# Editing a minibinder against Treponema nitrogen regulatory protein P-II

The target is nitrogen regulatory protein P-II from Treponema.

Target sequence: MFRAEIIANNSVQDDIIEVLEENIPGILYTIQPLAHGRGGNDYKLGSGTWPETNFILVSYIDDEDKDSVRAIIAAVKKRFPDEGIKLFFVRAED

Starting minibinder: SEAERKIEKLLKEMKEEAKNFPDPEEIERSINRLEEQVRRGASKEELHESLTELQLIARRHKKMRRIAQKFVEVLKSQ

All structures and binding effects here are computed predictions, and none is an experimental finding.

## Glu26Lys + Leu56Glu

Glu26Lys + Leu56Glu is a large predicted regression from the starting design. Binder Leu56, on helix 3, originally rests against the target's Val19, Ala75, Val76 and Arg79, while Glu26, on helix 2, forms a salt bridge with that arginine. The variant has no reliable pose. Burying a carboxylate and bringing lysine up to arginine could each be costly.

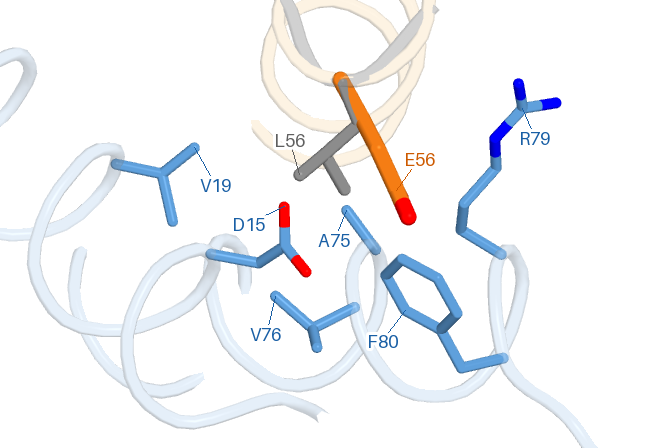
Leu56Glu laid onto the earlier pose near target Val19, Ala75 and Val76, with the old side chain gray, the new one orange and target residues blue. Each close-up shows one of several predicted models, with close polar atoms joined by dashes; the text follows the consensus of the predictions, so the two can differ.

## Glu45Lys + Gln69His

With Glu45Lys + Gln69His, the predicted grip on the target is much looser. On binder helix 3, Glu45 pairs with target Arg70, despite sitting near Asp67; lysine turns that pairing into a meeting of like charges. On helix 4, histidine loses Gln69's hydrogen bond to the backbone of target Glu22. Packing by binder His48 and Glu49 also thins.

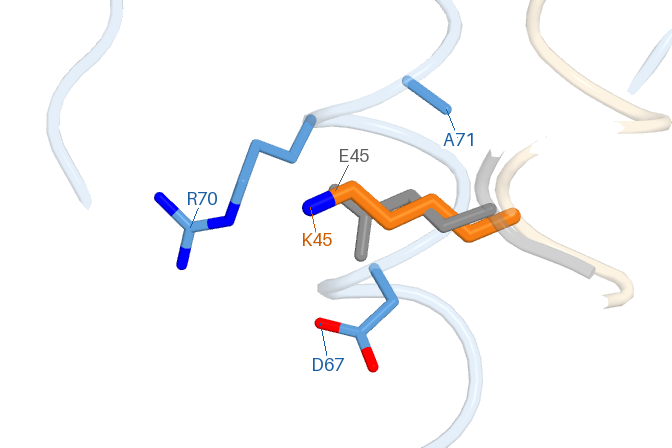
Glu45Lys beside target Asp67, Arg70 and Ala71.

## Glu53Ile + Arg59Phe

Glu53Ile + Arg59Phe sharply reduces predicted binding. Isoleucine, on helix 3, keeps the glutamate's packing against target Ala75 and Lys78. In the binder's following loop, however, phenylalanine gives up Arg59's salt bridge to target Asp15 and only grazes Glu18. Binder Glu45 loses its bridge too, so missing charge pairs are a plausible cause.

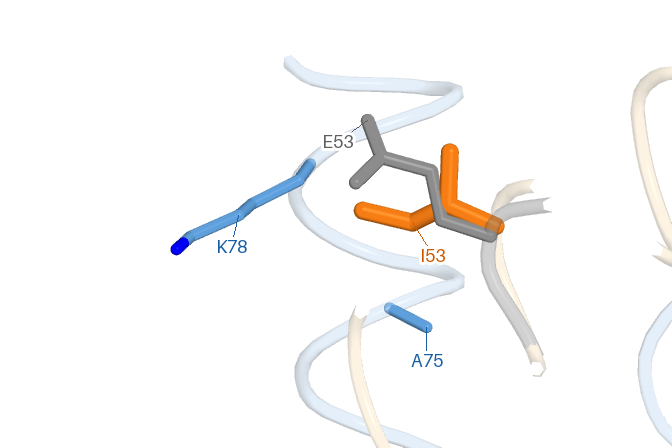
Glu53Ile beside target Ala75 and Lys78.

## Glu26Leu + Leu56Phe

The Glu26Leu + Leu56Phe variant is predicted to perform far worse than the starting design, and its placement is uncertain. Leucine at 26 cannot form a salt bridge with target Arg79. Phenylalanine keeps position 56 hydrophobic, but its rigid ring may fit poorly between target Val19 and Val76.

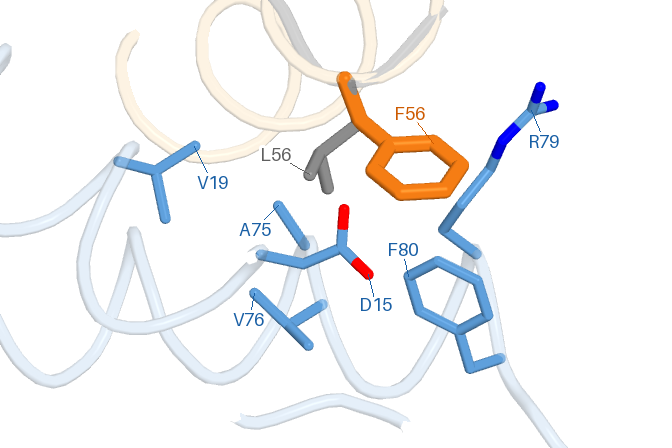
Leu56Phe laid onto the earlier pose among target Val19, Ala75, Val76 and Arg79.

## Glu49Asp + Leu56Thr

Glu49Asp + Leu56Thr marks a steep computed decline, with no dependable pose. Binder Glu49, on helix 3, normally lies across target Ala71, Ala74 and Ala75 and pairs with Lys78. Aspartate keeps the charge but shortens the reach, while threonine makes position 56 smaller and more polar. Both may leave nonpolar target surface poorly covered.

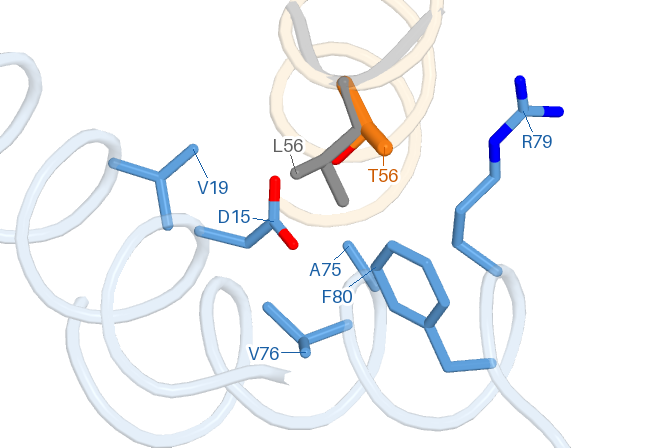
Leu56Thr laid onto the earlier pose near target Val19, Ala75 and Val76.

## Arg59Ile + Val72Tyr

Arg59Ile + Val72Tyr loosens the modelled grip considerably. Isoleucine trades the salt bridge with target Asp15 for packing against Glu18. On helix 4, Val72 only brushes target Asn23, whereas tyrosine hydrogen-bonds to Ser68. These gains apparently cannot cover the losses, which include binder Glu45's salt bridge and binder Lys76's hydrogen bond to the Asn23 backbone.

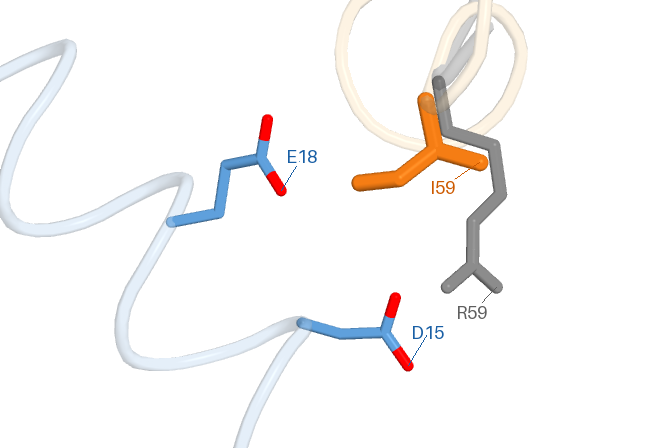
Arg59Ile beside target Asp15 and Glu18.

## Leu56Ala + Arg59Gln

The predicted effect of Leu56Ala + Arg59Gln is to cut binding heavily, leaving no trustworthy pose. Alanine removes most of the side chain that covers target Val19 and Val76, and glutamine removes the charge that pairs with Asp15. Either loss could be responsible.

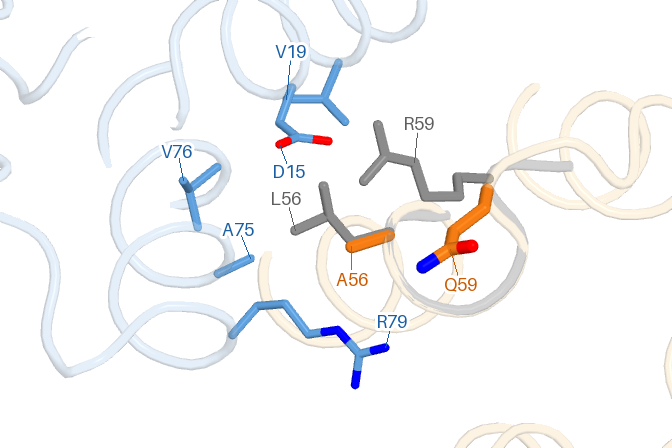
Leu56Ala + Arg59Gln laid onto the earlier pose near target Asp15, Val19 and Val76.

## Leu56Tyr + Gln69His

In the prediction, Leu56Tyr + Gln69His falls far short of the starting design and finds no settled placement. Tyrosine brings a large ring and a hydroxyl to the target's Val19 and Val76, and histidine again replaces the glutamine that bonds to Glu22. With smaller and larger replacements both faring badly, leucine's shape seems to matter, though it is never edited alone.

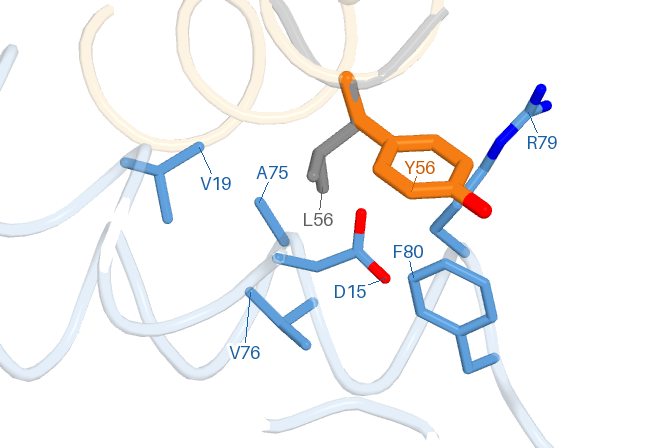
Leu56Tyr laid onto the earlier pose among target Val19, Val76, Arg79 and Phe80.

## Glu53Met + Arg59Lys

Glu53Met + Arg59Lys is a predicted improvement on the starting design. Methionine keeps the packing against target Ala75 and Lys78 and extends it to Arg79. Long, flexible and nonpolar, it plausibly suits the hydrocarbon stems of those basic residues. Lysine preserves the salt bridge with target Asp15. Neither edit can be credited separately, and both carry forward in the best design so far.

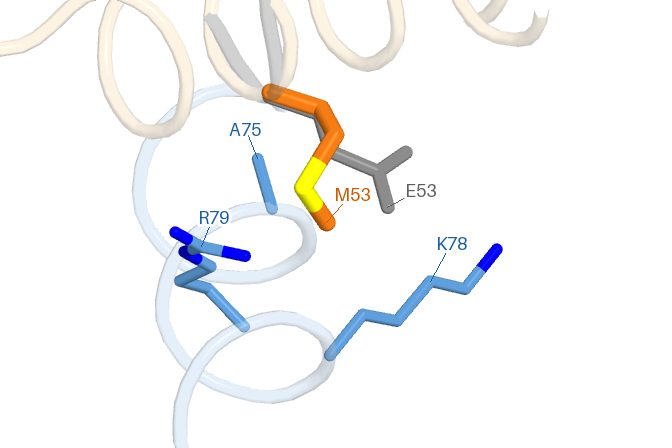
Glu53Met beside target Ala75, Lys78 and Arg79.

## Glu45Lys + Glu49Ala

Glu45Lys + Glu49Ala has a much weaker predicted hold than the best design so far, and no convincing pose. The edits remove the binder's acidic partners for target Arg70 and Lys78. Lysine may also repel Arg70, while alanine offers little to cover the target's Ala71, Ala74 and Ala75.

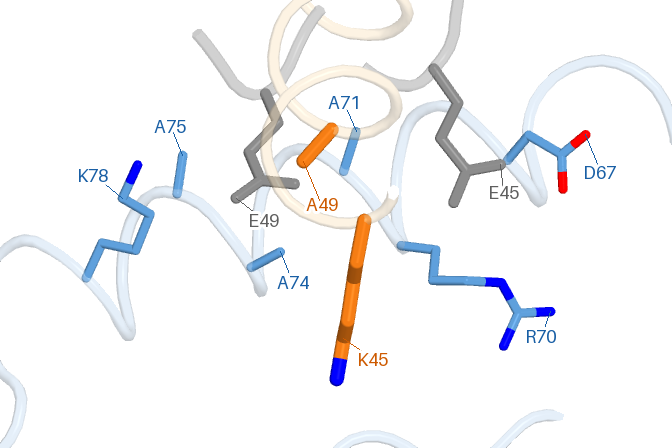
Glu45Lys + Glu49Ala near target Arg70, Ala71, Ala74 and Lys78.

## Arg65Asp + Gln69Arg

Arg65Asp + Gln69Arg greatly lowers computed binding. Binder Arg65, on helix 4, bridges target Glu18 and Glu22; aspartate instead sets a negative charge against Glu22, the likeliest source of trouble. Position 69 makes only glancing contact before and after. New salt bridges, from binder Arg60 to target Glu18 and binder Lys76 to target Asp65, do not rescue the variant.

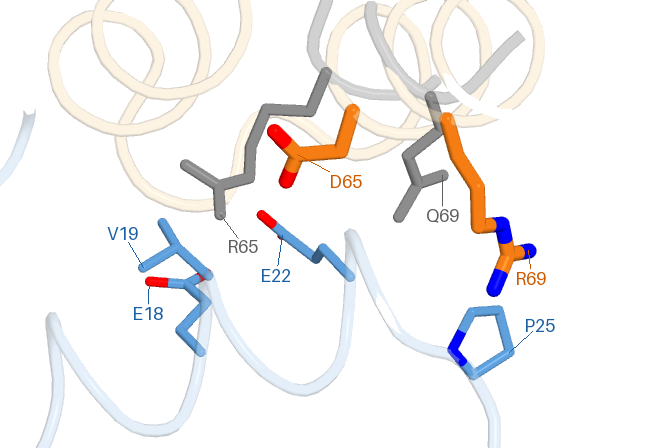
Arg65Asp + Gln69Arg near target Glu18, Glu22 and Pro25.

## Glu26Ser + Gln55Lys

Against the target, Glu26Ser + Gln55Lys is expected to do far worse than the best design so far. On helix 3, lysine keeps Gln55's hydrogen bond to target Asn23 and adds a salt bridge to Glu22. But serine loses the bridge to target Arg79, and binder His48 loses contacts with Asn23, Ser68 and Ile72. An attractive new pair evidently need not offset losses elsewhere.

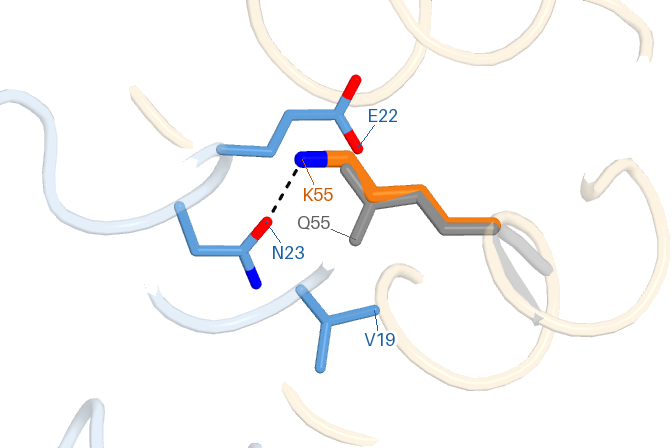
Gln55Lys beside target Val19, Glu22 and Asn23.

## Glu49Tyr + Lys76Gln

Glu49Tyr + Lys76Gln brings essentially no predicted change from the best design so far and is not kept. Tyrosine still covers target Ala71, Ala74 and Ala75, without the salt bridge to Lys78. Glutamine exchanges a hydrogen bond to the target's Asn23 backbone for packing on Pro25, and other contacts shift both ways. Covering the alanines may matter more than the charge at 49.

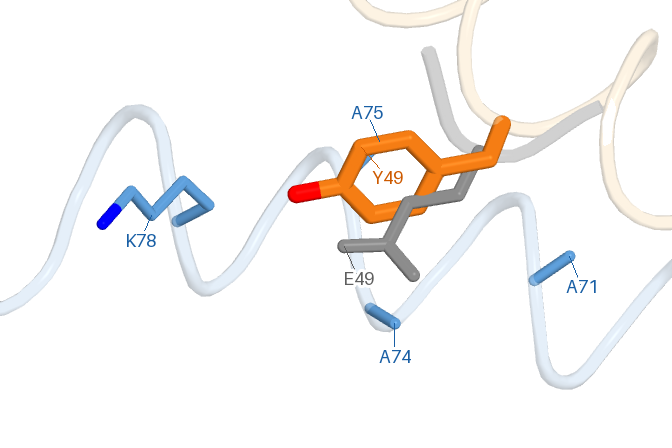
Glu49Tyr beside target Ala71, Ala74, Ala75 and Lys78.

## Glu49Val + Gln55Asp

Glu49Val + Gln55Asp makes the predicted grip far looser, with no clear pose. Valine is nonpolar but short, and may not span the target alanines as glutamate and tyrosine do. Aspartate's side chain cannot donate a hydrogen bond to target Asn23, and it adds negative charge near Glu22.

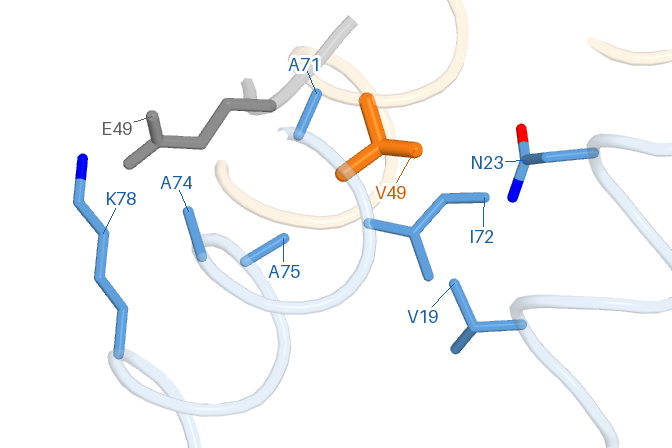
Glu49Val near target Ala71, Ala74, Ala75 and Lys78.

## His48Ile + Glu73Gln

His48Ile + Glu73Gln boosts predicted binding. On helix 3, His48 hydrogen-bonds to target Asn23 and Ser68 and packs against Ala71 and Ile72; isoleucine retains only the Ala71 contact. On helix 4, Glu73 has no lasting contact, whereas glutamine bonds to the target's Asn23 backbone and rests on Pro25.

Binder Thr52 and Val72 also gain contacts with Asn23, and Gln55 with Glu22. The benefit may come from this wider rearrangement, though the edits cannot be separated. Both join Met53 and Lys59 in the best design so far.

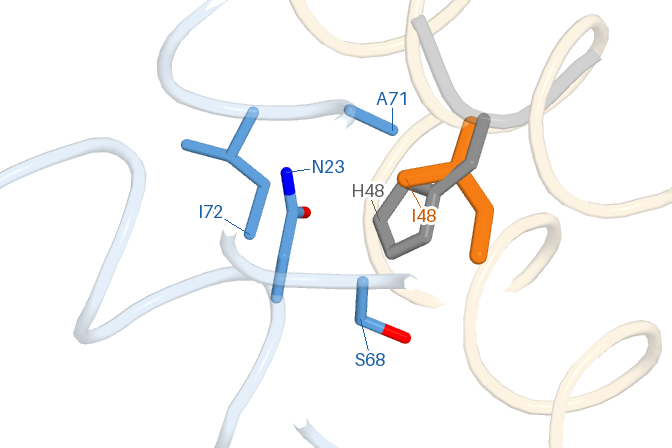
His48Ile beside target Asn23, Ser68, Ala71 and Ile72.

## Glu26Arg + Met53Ile

Glu26Arg + Met53Ile is predicted to perform much worse than the best design so far, and its pose is unresolved. Arginine replaces the acidic partner of target Arg79 with a like charge. Isoleucine, shorter than methionine, may also fall short of Arg79, which it does not pack against in the earlier Ile53 variant.

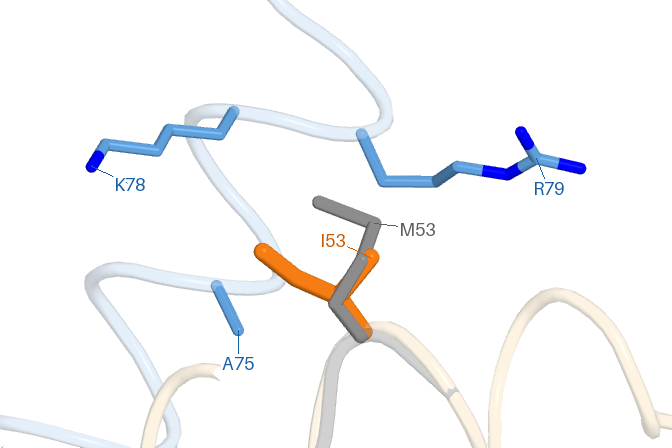
Met53Ile laid onto the earlier pose near target Ala75, Lys78 and Arg79.

## Leu56Ser + Val72Gln

Leu56Ser + Val72Gln is a major regression in the prediction and yields no credible pose. Binder Leu56 now touches target Asp15 as well as its original neighbors, and small, polar serine probably cannot fill that space. Glutamine may also disturb Val72's packing against target Asn23.

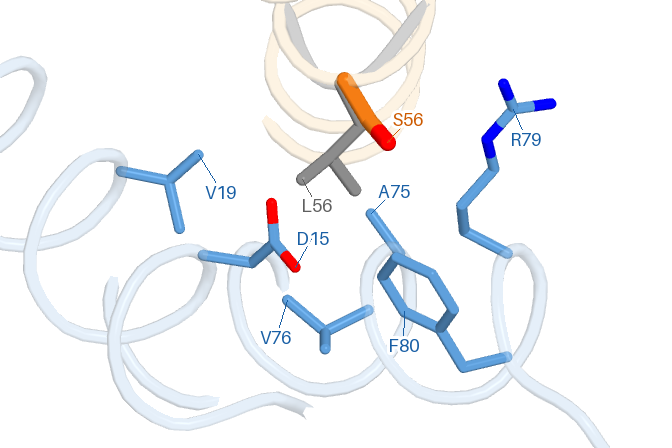
Leu56Ser laid onto the earlier pose near target Asp15, Val19 and Val76.

## Leu56Pro + Ile57Leu

With Leu56Pro + Ile57Leu, the modelled hold is much weaker and the placement unreliable. Proline removes leucine's reach toward target Val19 and Val76 and, lacking a backbone NH, may distort helix 3. Binder Ile57 only skims target Arg79, so its conservative replacement seems the less likely cause.

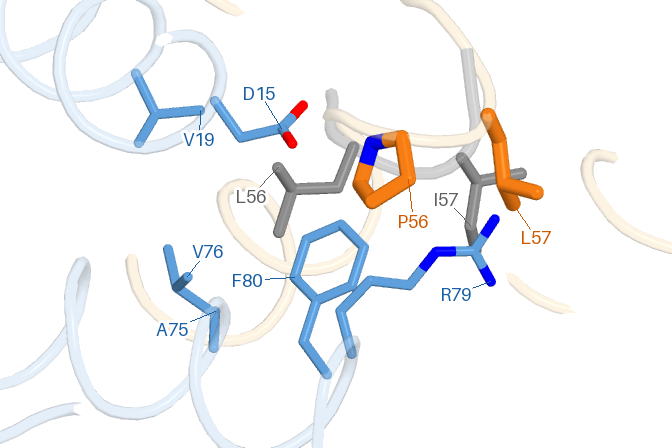
Leu56Pro + Ile57Leu laid onto the earlier pose near target Val19, Val76 and Arg79.

## Glu49Arg + Lys59Gln

Glu49Arg + Lys59Gln strongly reduces predicted binding, leaving no well-defined pose. Arginine puts a positive charge where glutamate pairs with target Lys78. Binder Lys59 now sits near target Arg79 and no longer bridges Asp15, so its contacts do not explain why glutamine would hurt. Suspicion falls more readily on the charge reversal at 49.

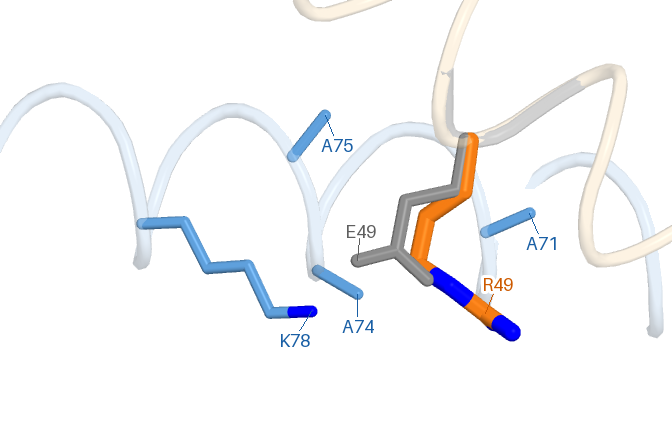
Glu49Arg laid onto the earlier pose near target Ala71, Ala74, Ala75 and Lys78.

## The overall best design

The best design carries His48Ile + Glu53Met + Arg59Lys + Glu73Gln. It is predicted to bind far better than the starting design, and its interface is modelled with confidence.

Final sequence: SEAERKIEKLLKEMKEEAKNFPDPEEIERSINRLEEQVRRGASKEELIESLTMLQLIAKRHKKMRRIAQKFVQVLKSQ

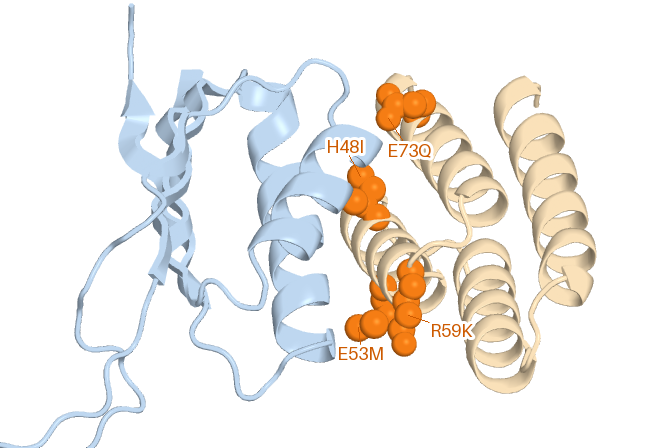
The whole final complex, with the target pale blue, the binder pale orange and side chains that differ from the start as orange spheres.

## What this target wants from a binder

The predictions favor a helix laid along the target's Val19, Ala71, Ile72, Ala75 and Val76, with leucine at binder position 56 and Thr52 beside it. Flexible methionine suits position 53, isoleucine is accepted at 48, and position 49 seems to need enough reach to cover the alanines, as glutamate and tyrosine have.

Around this patch, they favor complementary charges: binder Glu26 facing target Arg79, Glu49 facing Lys78, and Arg65 facing Glu18 and Glu22. Binder Gln55, Gln69, Gln73 and Lys76 supply hydrogen bonds around target Glu22 and Asn23, largely to the backbone. Glutamate at 45 and a basic residue at 59 also accompany the better variants, although their original salt bridges are absent from the final model.

The predictions argue against replacing Leu56 or Glu26, shortening position 49, and reversing the charge at 45, 49 or 65. Because every variant pairs its edits, these preferences are inferences, firmest where different pairings agree.